# Minibinder mutations against the Acinetobacter adhesin YadA

Target, Acinetobacter adhesin YadA: MRGEAAAETTRVNQAIADGNTATLTSANTYTDSKAVETLSAANSYTNARVNQLNSRVDDVEKTAYRGIAIALAAQQAIPSIQPGQIAVFGGVGHYEGETAGAVGLVGALNDRTSLSAALGFAGGNEVGGRVGVAYVFGGK

Starting minibinder: DELLEFLKKAKSIWEGMAEETEKQIEAVKADDDEEKKEENKQRLKFLTNKYRALQRGIASSEDQIEEEEN

Predicted complex (target, then binder):
């Protein structure tokens, strides 16, 4: 009787220990799986934010190149004009794959001094301008 | 002031160019030639960008003229 009761107690205790081990293993497996899922989601979020930032950097780079192309398009040599005349000019600029156009004016204030103004445009939204003055030395 | 007179003349010329550009835009929009469809799309983009730049330049010239008169 007592030997059978002791053997039954041992068998019950072993079954409890085996069940506890199986439960812990399942809980650890579940926990590890959820940790991987959480890390994967965090990486996906981070990558999406990095891609957004890279796209914004690309847009800024293109805007900068278009600004330079505008400046190139708006340049011109000073034409020979007399006081009371205004010359109109146009130009095209290209820089690092971006193209810009410009239109401009030059007017003589007197025999030696002229003013100029130009407007440039690129990519649909970039607009730039300049104003300049030139003075001629020499001659009679 | 000679600068003020130049700004007023420049604004007037920009306005004339803007009006002409607007007419060219309307002409491109009215052109139904299917062989020119892609060309007209690029022309329209170019003219629209030019018109926008002219309008912004006109507005800037107005501001500069007002500053000089005050």
């Amino acid at each position: 009787m007592r030997g059978e009761a002791a053997a039954e107690t041992t068998r019950v205790n072993q079954a409890i220990a085996d069940g506890n081990t199986a439960t812990l293993t399942s809980a650890n497996t579940y926990t590890d799986s959820k940790a991987v899922e959480t890390l994967s989601a965090a990486n996906s979020y981070t990558n999406a934010r990095v891609n957004q930032l890279n796209s914004r950097v690309d847009d800024v780079e293109k805007t900068a190149y278009r600004g330079i192309a505008i400046a190139l398009a708006a340049q011109q040599a000073i034409p020979s004009i007399q006081p009371g005349q205004i010359a109109v000019f146009g130009g095209v600029g290209h820089y690092e794959g971006e193209t810009a156009g410009a239109v401009g004016l030059v007017g003589a204030l007197n025999d030696r001094t002229s003013l100029s103004a130009a407007l440039g445009f690129a990519g649909g939204n970039e607009v730039g301008g300049r104003v300049g003055v030139a003075y001629v030395f020499g001659g009679k | 002031d000679e600068l003020l007179e130049f700004l007023k003349k420049a604004k007037s010329i920009w306005e004339g160019m803007a009006e002409e550009t607007e007419k060219q835009i309307e002409a491109v929009k009215a052109d139904d030639d299917e062989e020119k469809k892609e060309e007209n799309k690029q022309r329209l983009k170019f003219l629209t960008n030019k018109y926008r730049a002219l309008q912004r330049g006109i507005a800037s010239s107005e501001d500069q003229i007002e500053e000089e008169e005050n």

All structures and effects described here come from computational predictions evaluated at the interface, and none is measured.

## Helix 2 beside target F121

A53Q ranks worse than the starting design. In binder helix 2, the small A53 rests against target F121 and V127. Glutamine is longer and polar, but the mutant has no reliable predicted placement on the target, so its contacts are unknown. The starting design remains the current lead.

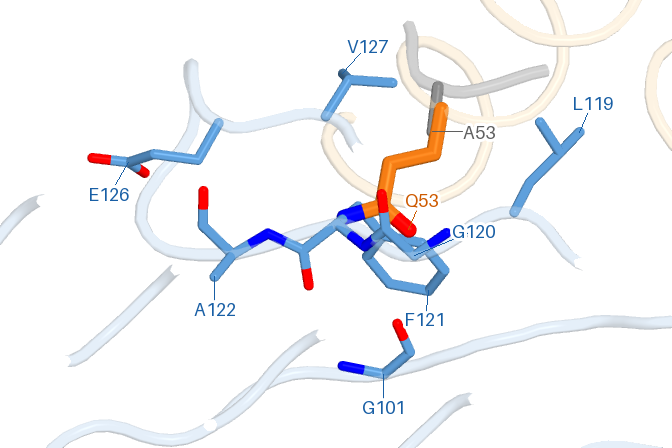
A53Q overlaid on the earlier pose near target L119, F121 and V127, with the old side chain gray, the new one orange and target residues blue. Each close-up shows one of several predicted models, with close polar atoms joined by dashes; the text follows the consensus of the predictions, so the two can differ.

## The start of helix 1

With E2P, predicted binding is stronger. Binder E2 lies against target L109, which proline only grazes, while binder F6 and A10 gain contact with target L105. Proline is well tolerated in a helix's first turn, and it may let helix 1 settle more closely on the target's hydrophobic strands. This mutant becomes the current lead.

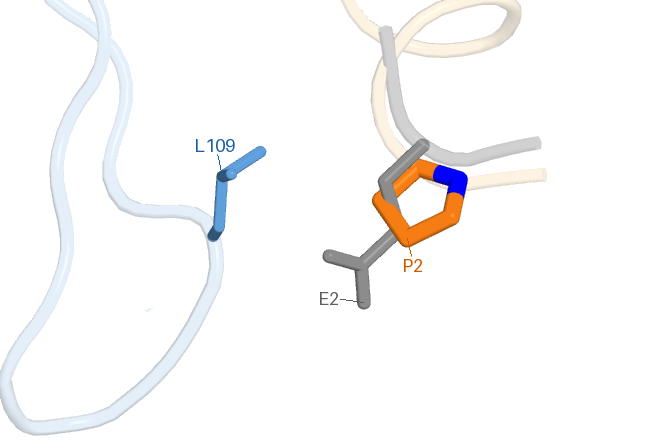
E2P beside target L109.

P2I is predicted to be deleterious. Isoleucine restores fuller contact with target L109, an apparently suitable hydrophobic pairing. Yet both glutamate and isoleucine touch that leucine more than proline does and rank below it, suggesting that backbone shape matters more here than the contact. P2 stays.

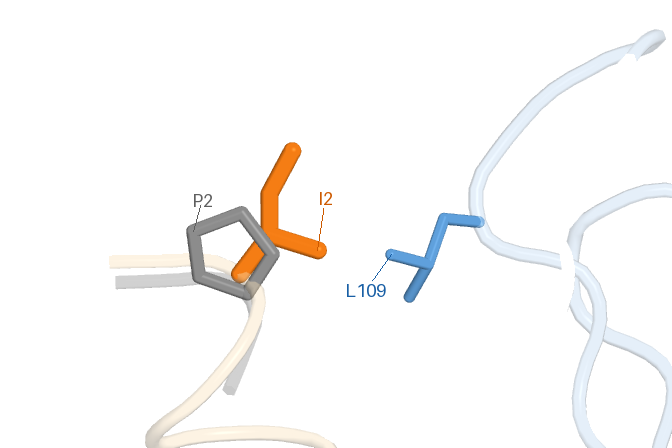
P2I beside target L109.

## Both helices along the target's strands and loops

F6D+R52N is predicted to destabilize the complex severely. In the current lead, the ring of binder F6 covers target L105, G107, L115, S116 and A117, and binder R52 hydrogen-bonds to target N125. The mutant cannot be positioned with confidence. Putting a charged aspartate on a largely nonpolar patch is a likely cost, though the shorter side chain at 52 may contribute. Neither mutation is kept.

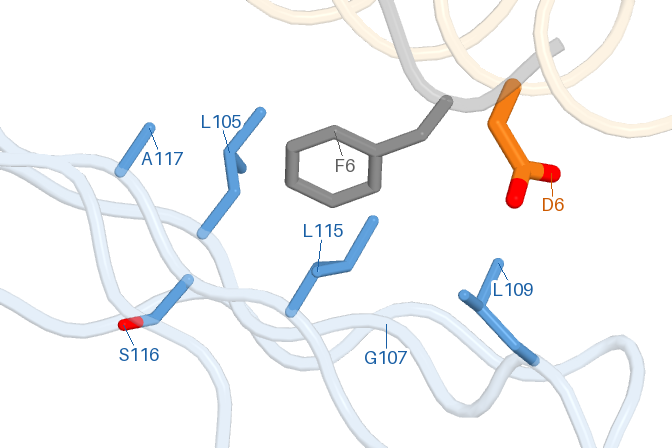
F6D with target L105, G107, L109 and L115 to A117.

A53Q, now on the P2 background, ranks far worse than the current lead. Binder A53 again lies against target F121 and V127, and again the glutamine mutant yields no dependable pose to explain the result. Alanine stays for now.

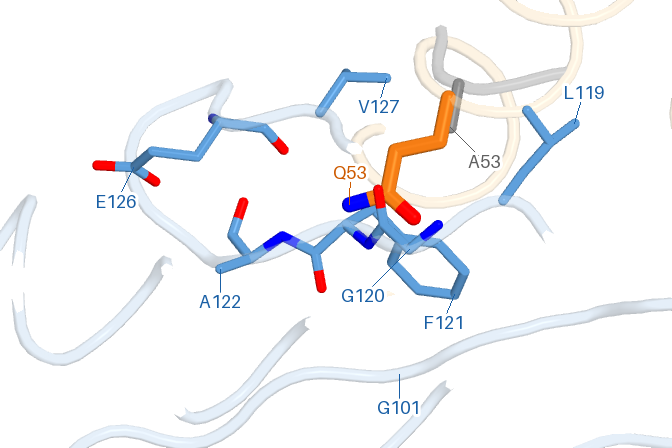
A53Q overlaid on the earlier pose near target L119, F121 and V127.

Predicted affinity falls sharply with A10R+K45P+N49H, and the mutant is discarded. Binder A10 sits on target L105, K45 touches target G123, and N49 lies against target F121 while hydrogen-bonding to the backbone of target A122. The new binding arrangement is uncertain, and any of the mutations could be responsible. Arginine brings bulk and charge to a hydrophobic contact, proline can disrupt the middle of a helix, and histidine changes the hydrogen-bonding geometry.

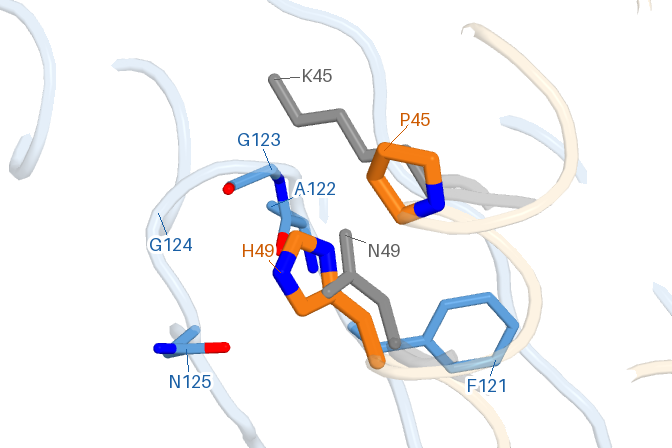
N49H and K45P beside target F121 to N125.

K9S+R43L is predicted to stabilize the complex. Binder K9 leans on target I86, which the shorter serine scarcely reaches, and position 43 has no persistent target contact as either residue. The gains appear elsewhere: binder N49 now touches target N125 and hydrogen-bonds to the backbone of target E126, while binder R52 trades its earlier hydrogen bond with N125 for one to that residue's backbone. Helix 2 may sit better along this loop, though the effect cannot be assigned to either mutation. Both enter the current lead.

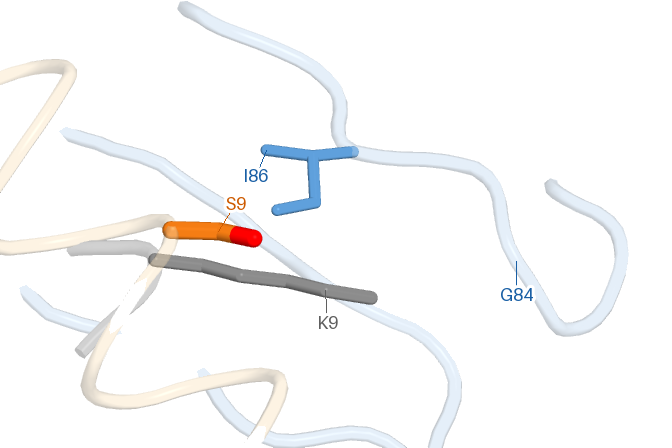
K9S beside target G84 and I86.

## The hydrophobic strand surface and its edges

Predicted binding is much weaker for W14F+S61L. In helix 1, binder W14 spans target V103, G104, L105, A117 and L119, whereas phenylalanine reaches only L105 and L119. Position 61 stays clear of the target. Binder F6 picks up target S116, but binder N49 loses its contact with target N125 and its hydrogen bonds to the backbone of target G124 and E126. The smaller ring probably fills this broad surface less well, although S61L is not tested separately. The current lead is unchanged.

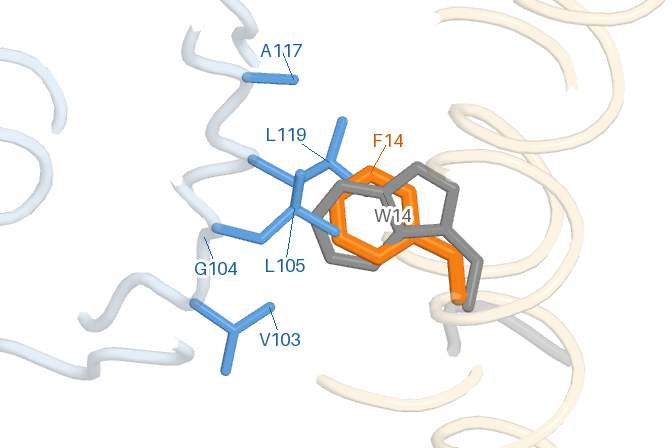
W14F over target V103, G104, L105, A117 and L119.

E5H+A53Q+Q64M is predicted to be beneficial, and all three mutations are carried forward. Binder E5 has no lasting target contact, but histidine lies against target G84 and I86 and hydrogen-bonds to the G84 backbone. Binder Q53 keeps alanine's contact with target V127, exchanges target F121 for L119, and hydrogen-bonds to the backbone of target G128. Position 64 remains off the interface. In helix 1, binder F6 gains target V106, S116 and A117, while I13 loses target L105 and W14 loses target V103 and G104.

Histidine and glutamine can each pack against nonpolar side chains while offering a polar group to exposed backbone, which plausibly suits these sites. Since A53Q alone ranks worse on both earlier backgrounds, its fit seems to depend on the rest of the binder.

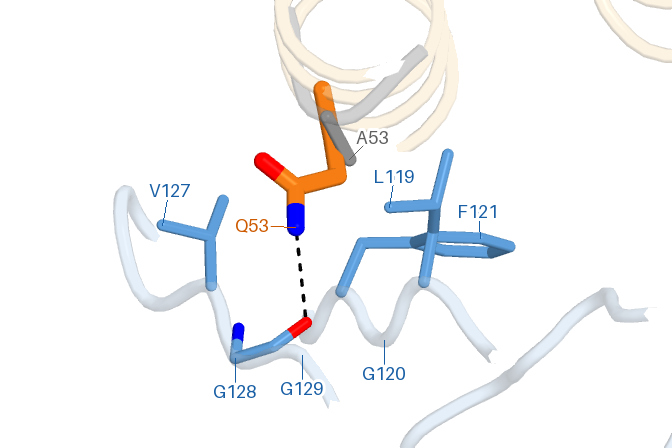
A53Q with target L119, F121, V127 and G128.

## The interface rim

Predicted affinity rises with S12E+K45L+S60A, which becomes the current lead. Binder positions 12 and 60 make no sustained target contact before or after, and L45 only brushes target G123 and G124, as lysine does. The contacts do not explain the gain. All three new residues are good helix formers, so a steadier binder fold is one possibility.

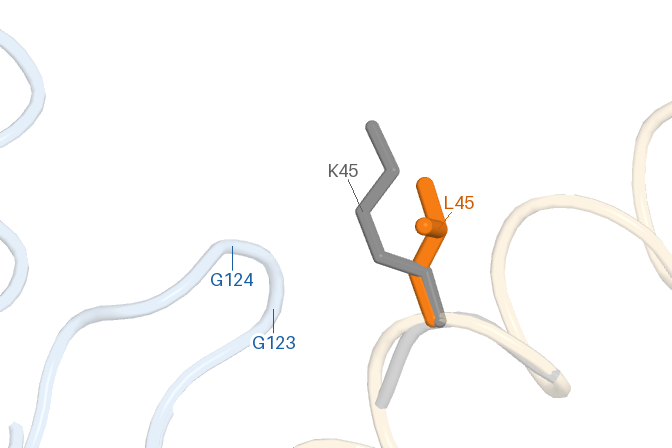
K45L beside target G123 and G124.

## Aromatic and polar contacts across both helices

H5E+W14L+N49I ranks far worse and is set aside. In the current lead, binder H5 hydrogen-bonds to the backbone of target G84, W14 covers target L105, A117 and L119, and N49 hydrogen-bonds to the backbone of target A122, G124 and E126. No trustworthy pose emerges for the mutant. Glutamate removes the histidine ring, leucine offers less surface than tryptophan, and isoleucine has no side-chain group for hydrogen bonding. Their separate costs are unresolved.

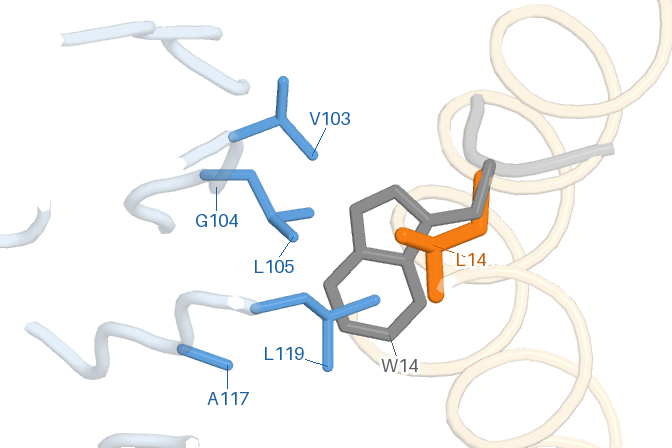
W14L overlaid on the earlier pose near target V103, G104, L105, A117 and L119.

L54V alone is predicted to be strongly deleterious. Binder L54 in helix 2 lightly touches target V103 and L119, and valine retains only a faint contact with L119. Helix 1 also responds: binder H5 loses target I86 and its hydrogen bond to target G84, and F6 loses target A117. New contacts of binder F6, I13 and W14 with target I86, L105 and V103, respectively, do not compensate. Valine is shorter, branches close to the backbone and favors helices less, so it may alter how the binder's helices sit together. L54 stays.

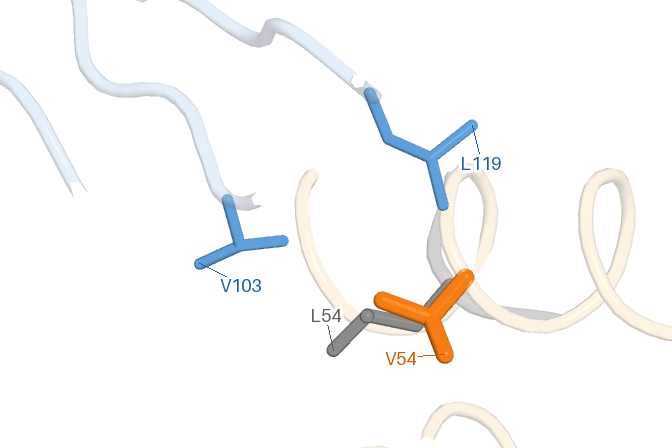
L54V near target V103 and L119.

F6W+Q53F makes predicted binding far weaker. Binder F6 fits across target L105 to G107 and L115 to A117, while Q53 combines packing on target L119 and V127 with its hydrogen bond to target G128. The mutant's placement is unreliable. Tryptophan may be the wrong shape for the F6 site, and phenylalanine at 53 adds bulk while giving up the polar tip. Both mutations are dropped.

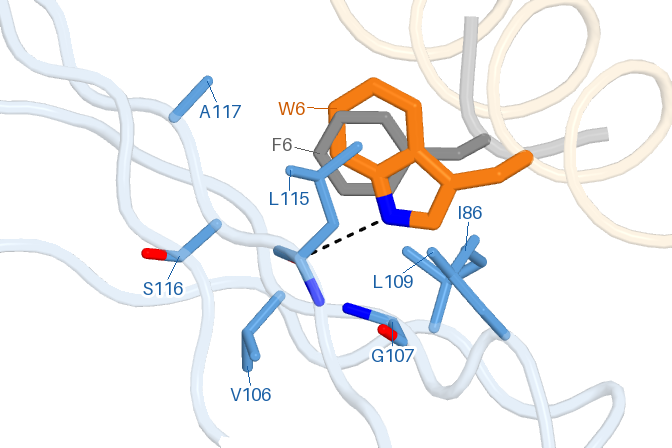
F6W among target I86, V106, G107, L109 and L115 to A117.

With L45T+N49F+Q53R, predicted affinity falls steeply, leaving the current lead in place. Binder L45 only skims target G123 and G124, but the amides of binder N49 and Q53 bond to the target backbone from A122 to G128. The prediction settles on no clear pose. Phenylalanine cannot replace asparagine's hydrogen bonds, and arginine is longer than glutamine and charged, so disruption of these polar contacts is a reasonable guess. Threonine may also weaken the helix.

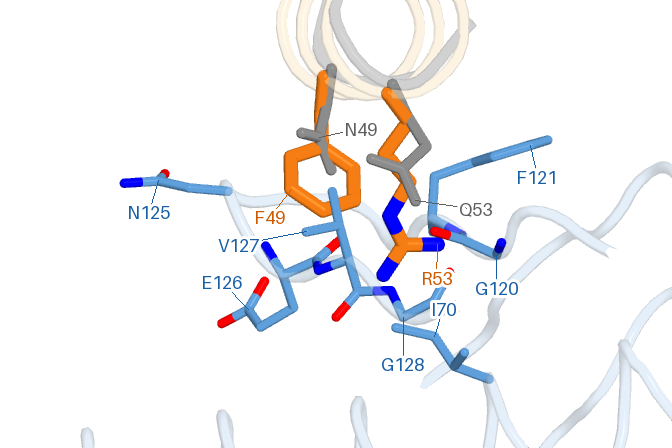
Q53R and N49F overlaid on the earlier pose near target F121 and N125 to G128.

F6Y+I13M+K50P is predicted to destabilize the complex greatly and is not retained. Besides the F6 patch, it alters binder I13, which rests on target V88, and K50, which rests on target F121. No confident model shows the new contacts. Proline within helix 2 is an obvious suspect, but tyrosine's added hydroxyl and methionine's flexibility could also matter, so this says little about tyrosine alone.

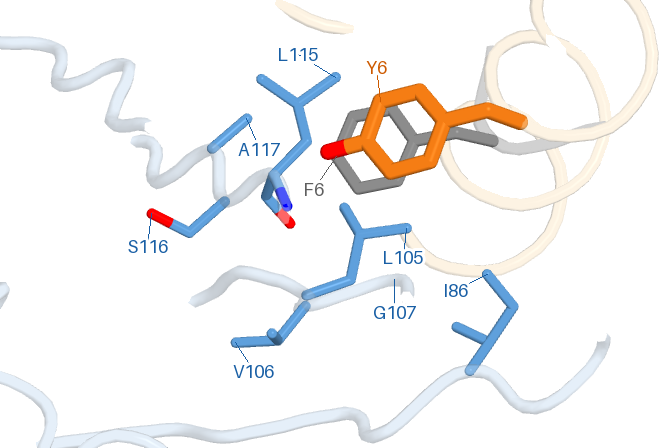
F6Y overlaid on the earlier pose near target I86, L105 to G107 and L115 to A117.

## The patch around target L109 and L115, and the surface near L119

L3R ranks worse than the current lead. Binder L3 makes glancing contact with target L109 and L115, whereas arginine lies more fully against L109 and no longer touches L115. A charged side chain probably suits these leucines less well, even with the closer contact. L3 stays.

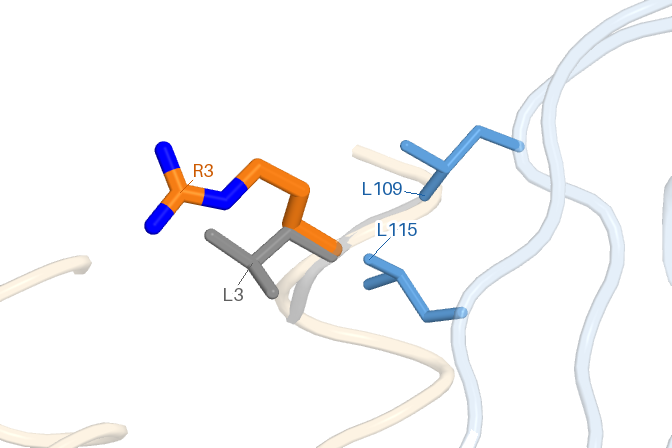
L3R beside target L109 and L115.

Predicted binding is much weaker with F6L+G57T, and neither mutation is adopted. Binder F6 spreads over the target strands around G107 and A117, and G57 just touches target L119. The mutant lacks a credible pose. Leucine keeps the hydrophobicity but loses the flat ring, while threonine adds a branched side chain where there may be little room. Either could account for the loss.

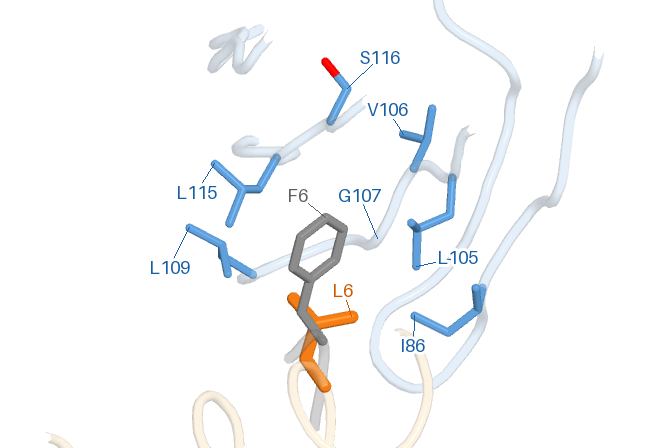
F6L overlaid on the earlier pose near target I86, L105 to G107, L109, L115 and S116.

## What the predictions favor against YadA

The best design carries E2P+E5H+K9S+S12E+R43L+K45L+A53Q+S60A+Q64M. It ranks far better than the starting design, and its interface is predicted with confidence.

Final minibinder: DPLLHFLKSAKEIWEGMAEETEKQIEAVKADDDEEKKEENKQLLLFLTNKYRQLQRGIAASEDMIEEEEN

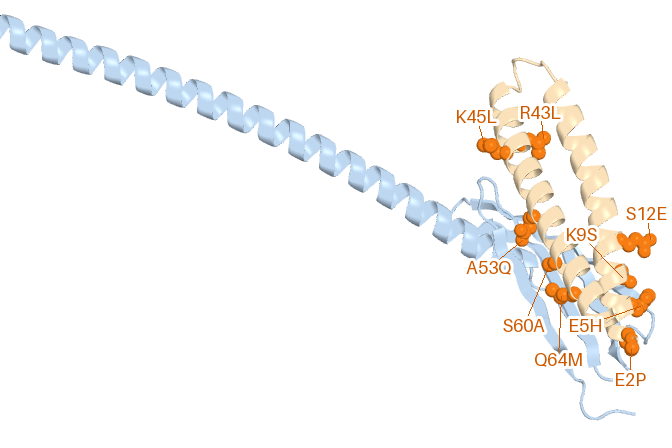
The whole final complex, with the target pale blue, the binder pale orange and side chains that differ from the start as orange spheres.

The predictions favor hydrophobic coverage of the target's strands. Binder F6 lies over target L105 to G107 and L115 to A117, and W14 over target L105, A117 and L119. Every mutant replacing either ring ranks far worse, though each also carries other mutations. Binder A10, I13 and M17 extend this surface to target L105, V88 and V103, respectively, while binder F46 and K50 meet target F121.

At the edges, the models favor polar side chains that reach the target's backbone: binder H5 to target G84, N49 to the target loop from A122 to E126, and Q53 to target G128. Glutamine at 53 is favored only in a later background, alongside E5H and Q64M.

Single mutations support proline at binder position 2 and leucine at 3 and 54, despite their modest direct contacts. The predictions argue against adding charge at the hydrophobic patch, shortening L54 to valine, or seeking more contact with target L109 for its own sake. Less certainly, since the evidence comes from combined mutations, they also disfavor resizing F6 or W14, replacing the amides at 49 and 53 with hydrophobic or bulkier groups, and placing proline inside helix 2.